The target is a DUF3572 domain-containing protein: MPFSADRAEVLGLKALTWLAGNEELLPIFLGSSGASLSDLRDRVNDPEFLGAVLDFLLMDDSWVMAFCDHEGVPYPSLVEARATLPGGEQVHWT

The starting antibody Fv, with heavy (HC) and light (LC) chains each numbered sequentially: VH: QVQLVETGGGLVQPGGSLRLSCEASEITISDYDMTWVRQAPGKGLEWVSLITKRGRSVLSDSLKGRFTVSRDNSKNTMNLEMNSLRAGDTAVYYCARADSDVGFAADVWGQGTTVTVSS VL: AIQLTQSPSSLSASVGDRVTITCQATHDIEDSLNWYQQKPGKAPKLLIYDASNLHTGVPSRFSGSGFGTTFTFTISSLQPEDIATYFCHQNLVPPWIFGPGTKVEIK

Modelled complex:
Amino acid sequence: MPFSADRAEVLGLKALTWLAGNEELLPIFLGSSGASLSDLRDRVNDPEFLGAVLDFLLMDDSWVMAFCDHEGVPYPSLVEARATLPGGEQVHWT
Amino acid sequence: QVQLVETGGGLVQPGGSLRLSCEASEITISDYDMTWVRQAPGKGLEWVSLITKRGRSVLSDSLKGRFTVSRDNSKNTMNLEMNSLRAGDTAVYYCARADSDVGFAADVWGQGTTVTVSS
Amino acid sequence: AIQLTQSPSSLSASVGDRVTITCQATHDIEDSLNWYQQKPGKAPKLLIYDASNLHTGVPSRFSGSGFGTTFTFTISSLQPEDIATYFCHQNLVPPWIFGPGTKVEIK
Repeated sequence: MPFSADRAEVLGLKALTWLAGNEELLPIFLGSSGASLSDLRDRVNDPEFLGAVLDFLLMDDSWVMAFCDHEGVPYPSLVEARATLPGGEQVHWT
Repeated sequence: QVQLVETGGGLVQPGGSLRLSCEASEITISDYDMTWVRQAPGKGLEWVSLITKRGRSVLSDSLKGRFTVSRDNSKNTMNLEMNSLRAGDTAVYYCARADSDVGFAADVWGQGTTVTVSS
Repeated sequence: AIQLTQSPSSLSASVGDRVTITCQATHDIEDSLNWYQQKPGKAPKLLIYDASNLHTGVPSRFSGSGFGTTFTFTISSLQPEDIATYFCHQNLVPPWIFGPGTKVEIK
């Protein structure tokens, strides 16, 4: 069944928190997304930003597995959460 | 005057449970990010959790699975459910507002409620 | 997680002295560093947010500076009511971290 918007935002926030503590991946995310360090704090309430965090993790299966194992959630959960957050219905077309 | 008041502290045995409440006055709690911070006797401040104004929560990794933070907008309260309590959870528990106007710093604090976990 | 250290852990100074406390972060947090005052038996009180901004109602003798990983907090002329423990706090990313505190006493 579809992921709720509430559940998708919670997973996005957990992904942001996990990513922010990851010394290897955080710089790669900032460089590839154009986000600044301050965005991590200032956009925590922005579902589009949380979607961008999930988009980043979804670029690599090993990153998805590492995050989902950390949170104890099924691996398909990230794809479902991304689809529920703003912009998710379009992300896979281009 | 914006005021936060914590309630629900008390003496509990190890393995026990408590539910803390933070009631806000003069503000609508759902307009702000809110945080729980604890302080063990004679120790520094330890962050417990954040609940965003959109209602999403993050907890300290060491407390995951034992604590849950929630918000009841109809009562204008934030709550902390504490389970499987240990001696190390003994502390004064503060709630605080994290206002974007002051860089999400904790600009308003409650007086704290004391949780004592003792056998 | 980002860790914070403070120095000194305690200090003793005379009324009117300039007091300086340093906070070090293990990672770049830009200016997401805040300072709190806590008196015994009381809740913390916000003094400085975003490294250098004085919170409303805080006396002008308090100030902060820094960017990145090194931050300073200054009381330009210590007053008797400034006896307290002072904590730095990073809030760039969860987990939010407080420094271990600096206890300031009058001597």

All structures and binding effects here are model predictions, and experiments might show otherwise.

## Mutant 1

Problem: LC D28 and L92 both pack against target L37. What does LC D28→Y + L92→D do?

Solution: Predicted affinity falls sharply, and no reliable pose emerges. A charge at 92 may suit the greasy leucine poorly, or the ring at 28 may crowd it.

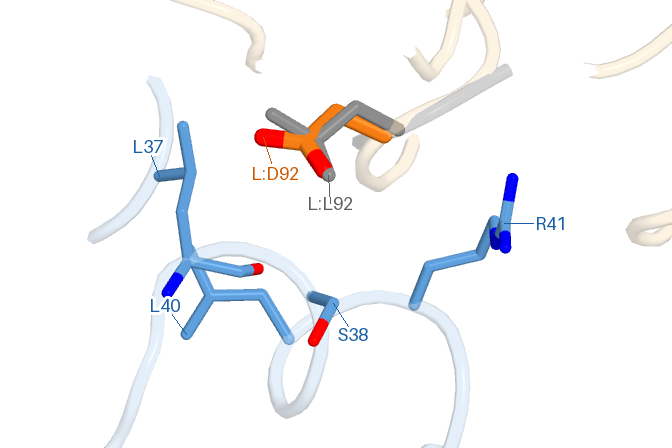
LC L92→D near target L37 and R41, with the old side chain gray, the new one orange and target residues blue. These views use one predicted model apiece and draw its polar contacts as dashes; a bond that most other predictions lack is treated as absent in the text.

## Mutant 2

Problem: HC R56 forms salt bridges with target D6 and E9 and touches V10, while LC E30 rests on target L37. How does HC R56→N + LC E30→D fare?

Solution: It is predicted to boost binding and becomes the current lead. HC N56 hydrogen-bonds to target E9 and still touches V10; LC D30 stays on target L37. With two salt bridges gone, the contacts do not explain the gain.

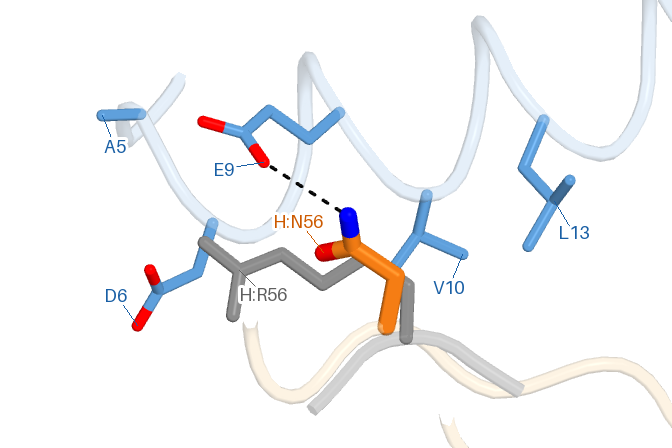
HC R56→N beside target D6, E9 and V10.

## Mutant 3

Problem: HC S57 grazes target V10 and L13. LC I29 brushes target L37, where LC D30 and L92 pack. What follows from HC S57→P + LC I29→N + D30→T + L92→F?

Solution: This is a poorer predicted binder. LC T30 and F92 keep target L37, and F92 adds L40, but LC N29 makes no lasting contact. The polar residue at 29 or the rigid HC proline may disturb a loop.

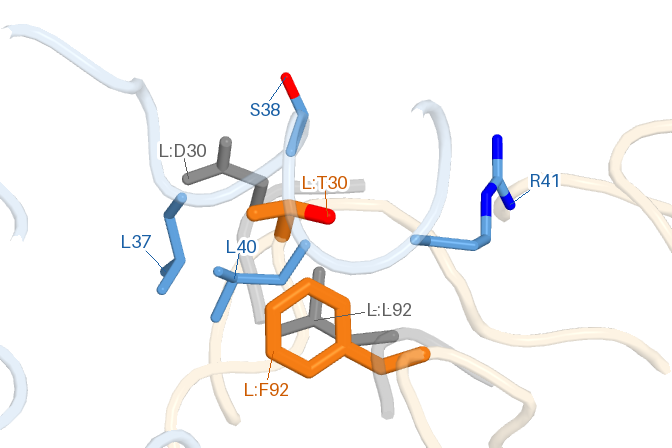
LC L92→F + D30→T near target L37 and L40.

## Mutant 4

Problem: LC D28 lies against target L37, and LC P94 skims target T17. What about LC D28→L + P94→S?

Solution: Predicted affinity is essentially unchanged, so the current lead stays. Both new residues touch those partners only lightly, suggesting that neither position is an anchor.

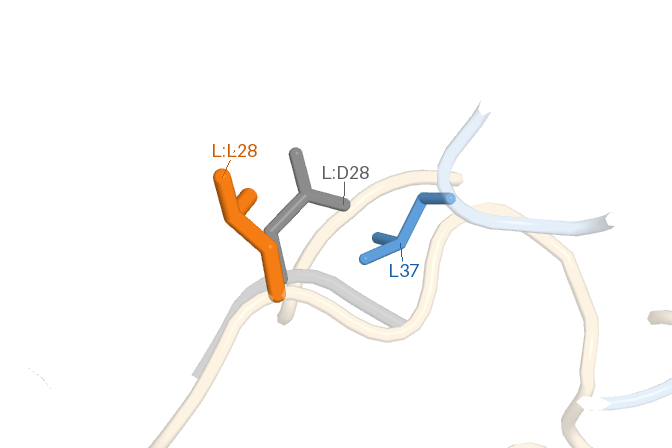
LC D28→L beside target L37.

## Mutant 5

Problem: HC F104 packs on target R41, LC S32 hydrogen-bonds to it, and LC D28 meets target L37. What happens with HC F104→N + LC D28→W + S32→W?

Solution: The set is predicted to diminish binding severely, leaving no dependable pose. Target R41 probably loses both an aromatic cover and a hydroxyl partner, and the tryptophans may not fit.

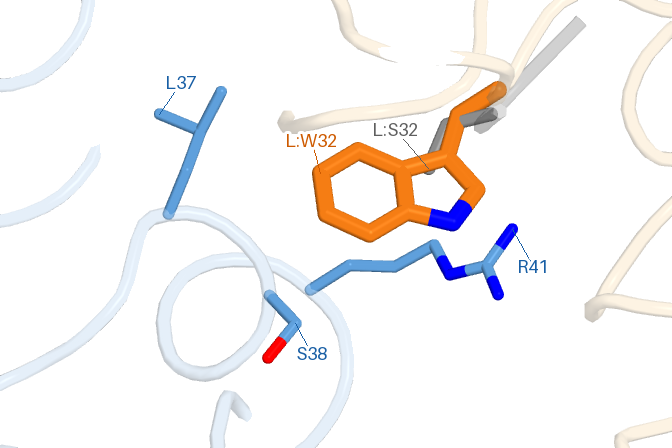
LC S32→W near target L37, S38 and R41.

## Mutant 6

Problem: HC D33 hydrogen-bonds to target N45. HC F104 and, faintly, LC N91 touch target R41, while LC D30 meets target L37. How does HC D33→G + F104→Y + LC D30→E + N91→Y compare?

Solution: Predicted affinity falls steeply. HC G33 loses target N45, as does HC K53. LC Y91 packs on target R41, while HC Y104 shifts to target V44 and N45. LC D31 gains a salt bridge to target R41, but HC G103 loses its bond there. Disruption around both target residues is the likely cost.

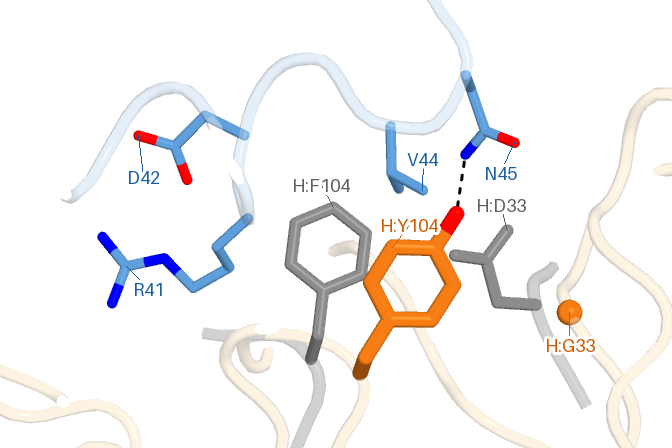
HC F104→Y + D33→G near target R41, V44 and N45.

## Mutant 7

Problem: The HC G103 backbone hydrogen-bonds to target R41, LC I29 brushes target L37, and LC V93 packs on target A20 and L40. What does HC G103→S + LC I29→V + V93→A do?

Solution: A better predicted binder results, and it becomes the current lead. All three new residues make only faint contact, but hydrogen bonds appear between HC D61 and target H70 and between the backbones of LC L92 and target R41. Smaller LC side chains may let the loop settle closer.

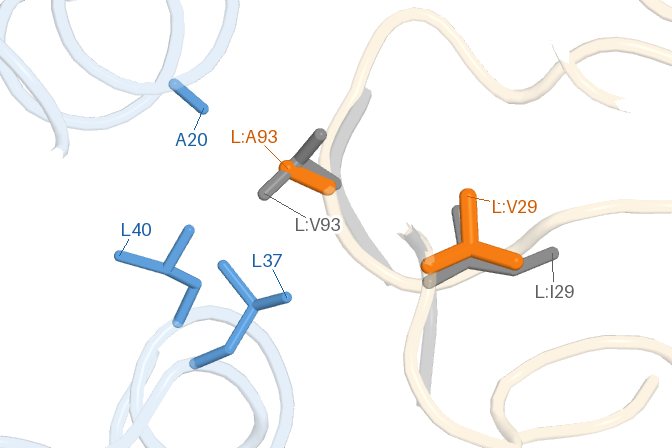
LC V93→A + I29→V near target A20, L37 and L40.

## Mutant 8

Problem: HC T52 hydrogen-bonds to target N45, and HC K53 packs against it. What is the effect of HC T52→N + K53→A?

Solution: Predicted affinity falls a long way. Both new residues hydrogen-bond to target N45, A53 through its backbone, but HC R54 loses its own backbone bond there. The loop's exact fit seems to matter more than simply offering polar partners.

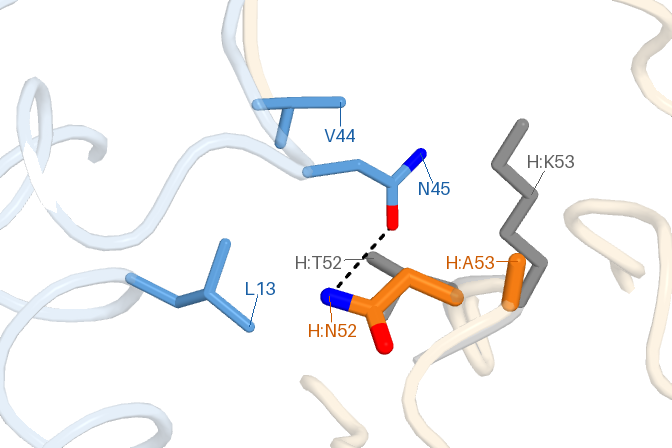
HC T52→N + K53→A around target V44 and N45.

## Mutant 9

Problem: HC R54 pairs with target E9 and contacts N45 and P47. HC N56 hydrogen-bonds to target E9, and HC V58 packs on target L13. How does HC R54→D + N56→T + V58→N fare?

Solution: It is a far poorer predicted binder, without a trustworthy pose. Aspartate probably repels target E9, and asparagine is a poor match for the nonpolar L13.

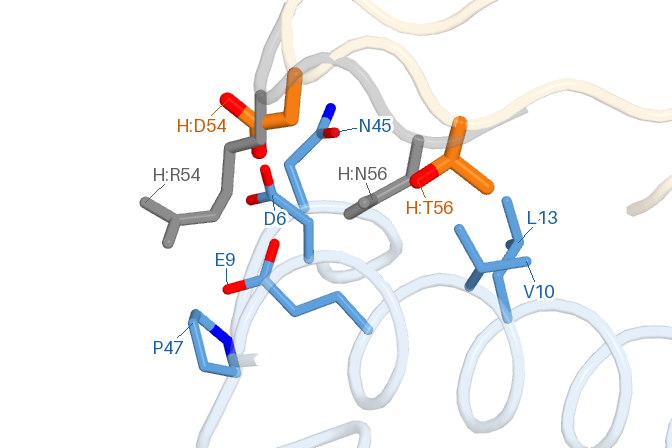
HC N56→T + R54→D near target E9, V10 and N45.

## Mutant 10

Problem: HC T52 hydrogen-bonds to target N45, HC F104 covers target R41, and LC A93 grazes target A20. What follows from HC T52→M + F104→L + LC A93→D?

Solution: These substitutions are predicted to diminish binding greatly. HC M52 packs on target L13, V44 and N45 without the hydrogen bond; HC L104 and LC D93 pack on their predecessors' partners. Target R41 gains hydrogen bonds, but those from HC R54, N56 and D61 disappear. A larger residue at 52 may again unseat the loop.

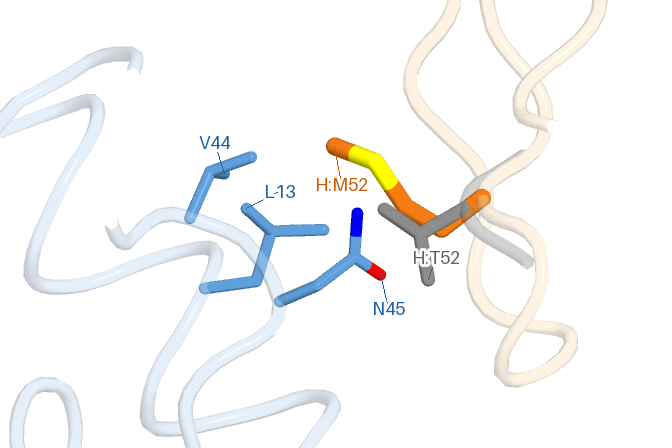
HC T52→M beside target L13, V44 and N45.

## Mutant 11

Problem: HC N56 contacts target E9 and V10, HC F104 and (lightly) S103 meet target R41, and LC D30 touches target L37. What about HC N56→K + S103→G + F104→Y + LC D30→E?

Solution: Predicted affinity holds about level, and nothing is carried forward. HC K56 trades the hydrogen bond to target E9 for a salt bridge with D6. HC G103 regains its backbone bond to target R41, and the other two keep their partners. Gains and losses may cancel.

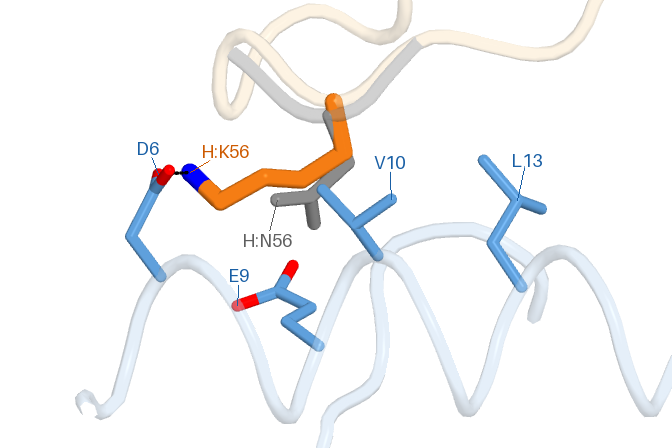
HC N56→K near target D6, E9 and V10.

## Mutant 12

Problem: HC F104 packs on target R41. LC L92 touches target L37 and L40 and bonds to the R41 backbone. What does HC F104→Y + LC L92→I do?

Solution: Predicted affinity rises, making this the current lead. HC Y104 stays on target R41; LC I92 keeps the backbone bond and packs on target L37 and S38. Isoleucine's branching may fit this helix better, though neither substitution is tested alone.

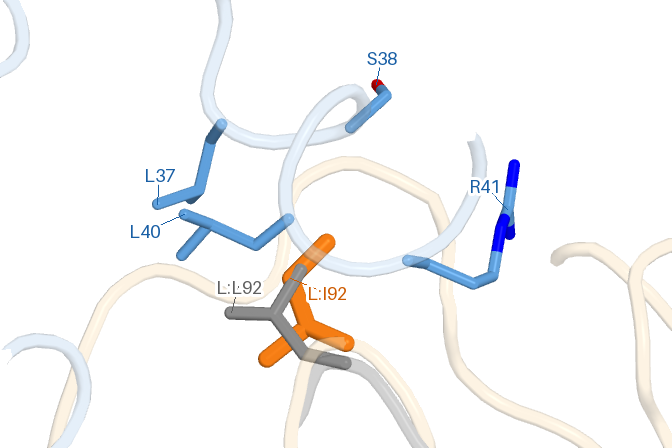
LC L92→I against target L37, S38 and R41.

## Mutant 13

Problem: HC K53 packs on target N45, LC H27 hydrogen-bonds to target E23, and LC D31 skims target R41. How does HC K53→T + LC H27→K + D31→Q compare?

Solution: The trio is predicted to diminish binding, despite new hydrogen bonds from HC T53 to target N45, LC K27 to the target G21 backbone, and LC Q31 to target S38. These may not repay the lost bond to E23 and the lost negative charge near R41.

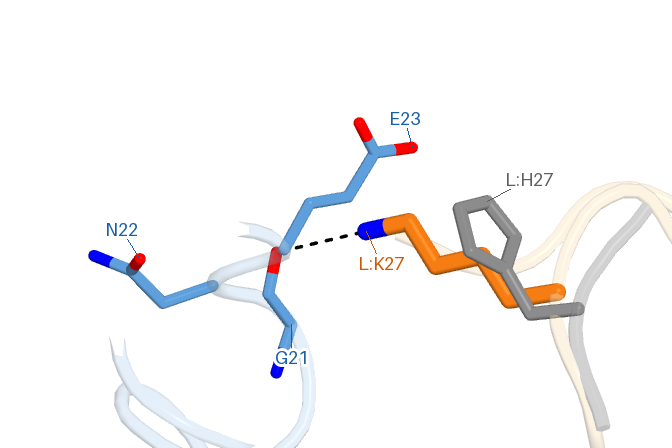
LC H27→K near target G21 and E23.

## Mutant 14

Problem: HC N56 contacts target E9 and V10, and HC V58 packs on target L13 and T17. HC S103 grazes target R41, and LC P94 grazes target T17 and A20. What happens with HC N56→K + V58→L + S103→N + LC P94→L?

Solution: This better predicted binder becomes the current lead. HC K56 forms a salt bridge with target D6 and stretches across E9, V10 and L13. HC L58 packs on target L13 and K14, HC N103 packs on target R41, and LC L94 remains peripheral. Fuller packing may help, since lysine at 56 brought no net gain in mutant 11.

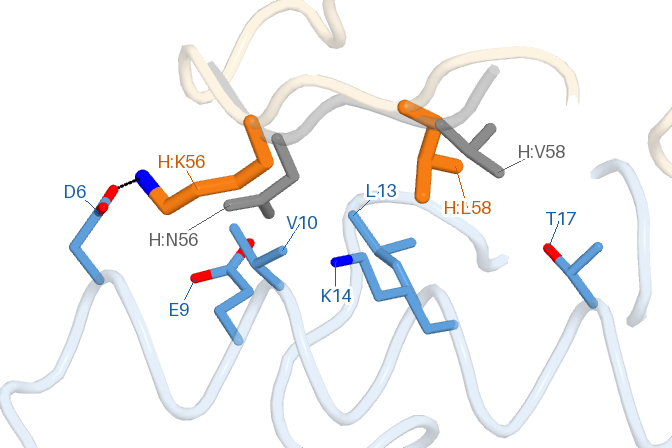
HC N56→K + V58→L along target D6, E9, L13 and K14.

## Mutant 15

Problem: HC R54 and K56 form salt bridges with target E9 and D6, respectively, and LC D30 rests on target L37. What is the effect of HC R54→Y + K56→N + LC D30→Y?

Solution: Predicted affinity falls heavily, with no credible pose. Asparagine at 56 served in earlier leads, so losing the arginine or adding bulk at LC 30 is the likelier cause.

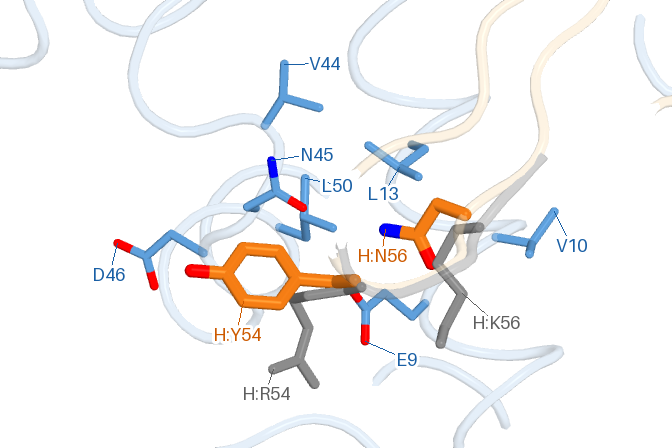
HC R54→Y + K56→N, overlaid on the current lead's pose, near target E9, V10 and N45.

## Mutant 16

Problem: HC L58 packs on target L13 and K14. HC S57, LC D31 and LC L94 lightly touch target V10, R41 and T17, respectively. How does HC S57→L + L58→I + LC D31→Y + L94→D fare?

Solution: It is a much poorer predicted binder, and its pose is uncertain. Added bulk at HC 57 or LC 31 may crowd the interface, but no single cause can be identified.

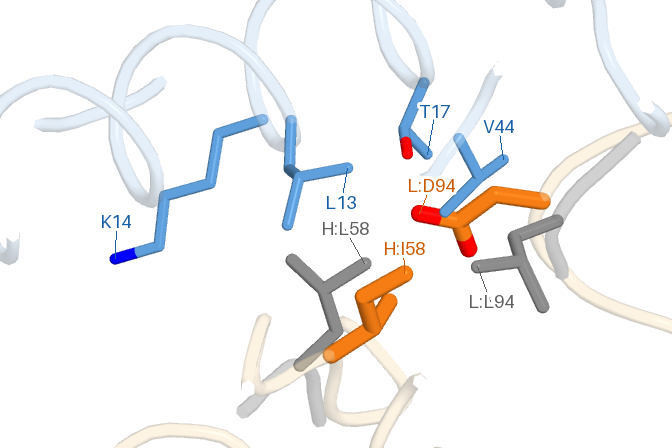
HC L58→I + LC L94→D, overlaid on the current lead's pose, near target L13, K14 and T17.

## What the target wants

Mutant 14 is the best design, a far better predicted binder than the start, with a confidently modelled interface. It carries HC R56→K + V58→L + G103→N + F104→Y and LC I29→V + E30→D + L92→I + V93→A + P94→L.

Its sequence is: VH: QVQLVETGGGLVQPGGSLRLSCEASEITISDYDMTWVRQAPGKGLEWVSLITKRGKSLLSDSLKGRFTVSRDNSKNTMNLEMNSLRAGDTAVYYCARADSDVNYAADVWGQGTTVTVSS VL: AIQLTQSPSSLSASVGDRVTITCQATHDVDDSLNWYQQKPGKAPKLLIYDASNLHTGVPSRFSGSGFGTTFTFTISSLQPEDIATYFCHQNIALPWIFGPGTKVEIK

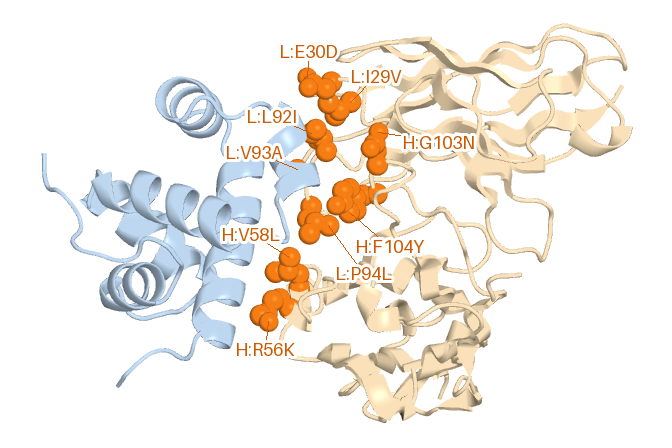
The final complex, with the target pale blue, the binder pale orange and side chains changed from the start as orange spheres.

The predictions favor preserving the partners of two target residues. N45 is held by HC D33, T52, K53 and the R54 backbone. R41 takes an aromatic ring at HC 104, a hydrogen bond from LC S32 and a salt bridge from LC D50.

Along the target's first helix, they favor arginine at HC 54 for E9, lysine or asparagine at HC 56, and an aliphatic residue at HC 58 for L13. Target L37 suits isoleucine or leucine at LC 92, with small residues at LC 29 and 93. At the edges, LC H27 meets target E23, and HC D61 and K64 meet target H70 and E71.

Although these changes were only tried in combination, the predictions argue against enlarging HC 52, replacing HC 53 or 54, placing aromatic rings at LC 28 or 30–32, and putting aspartate at LC 92–94.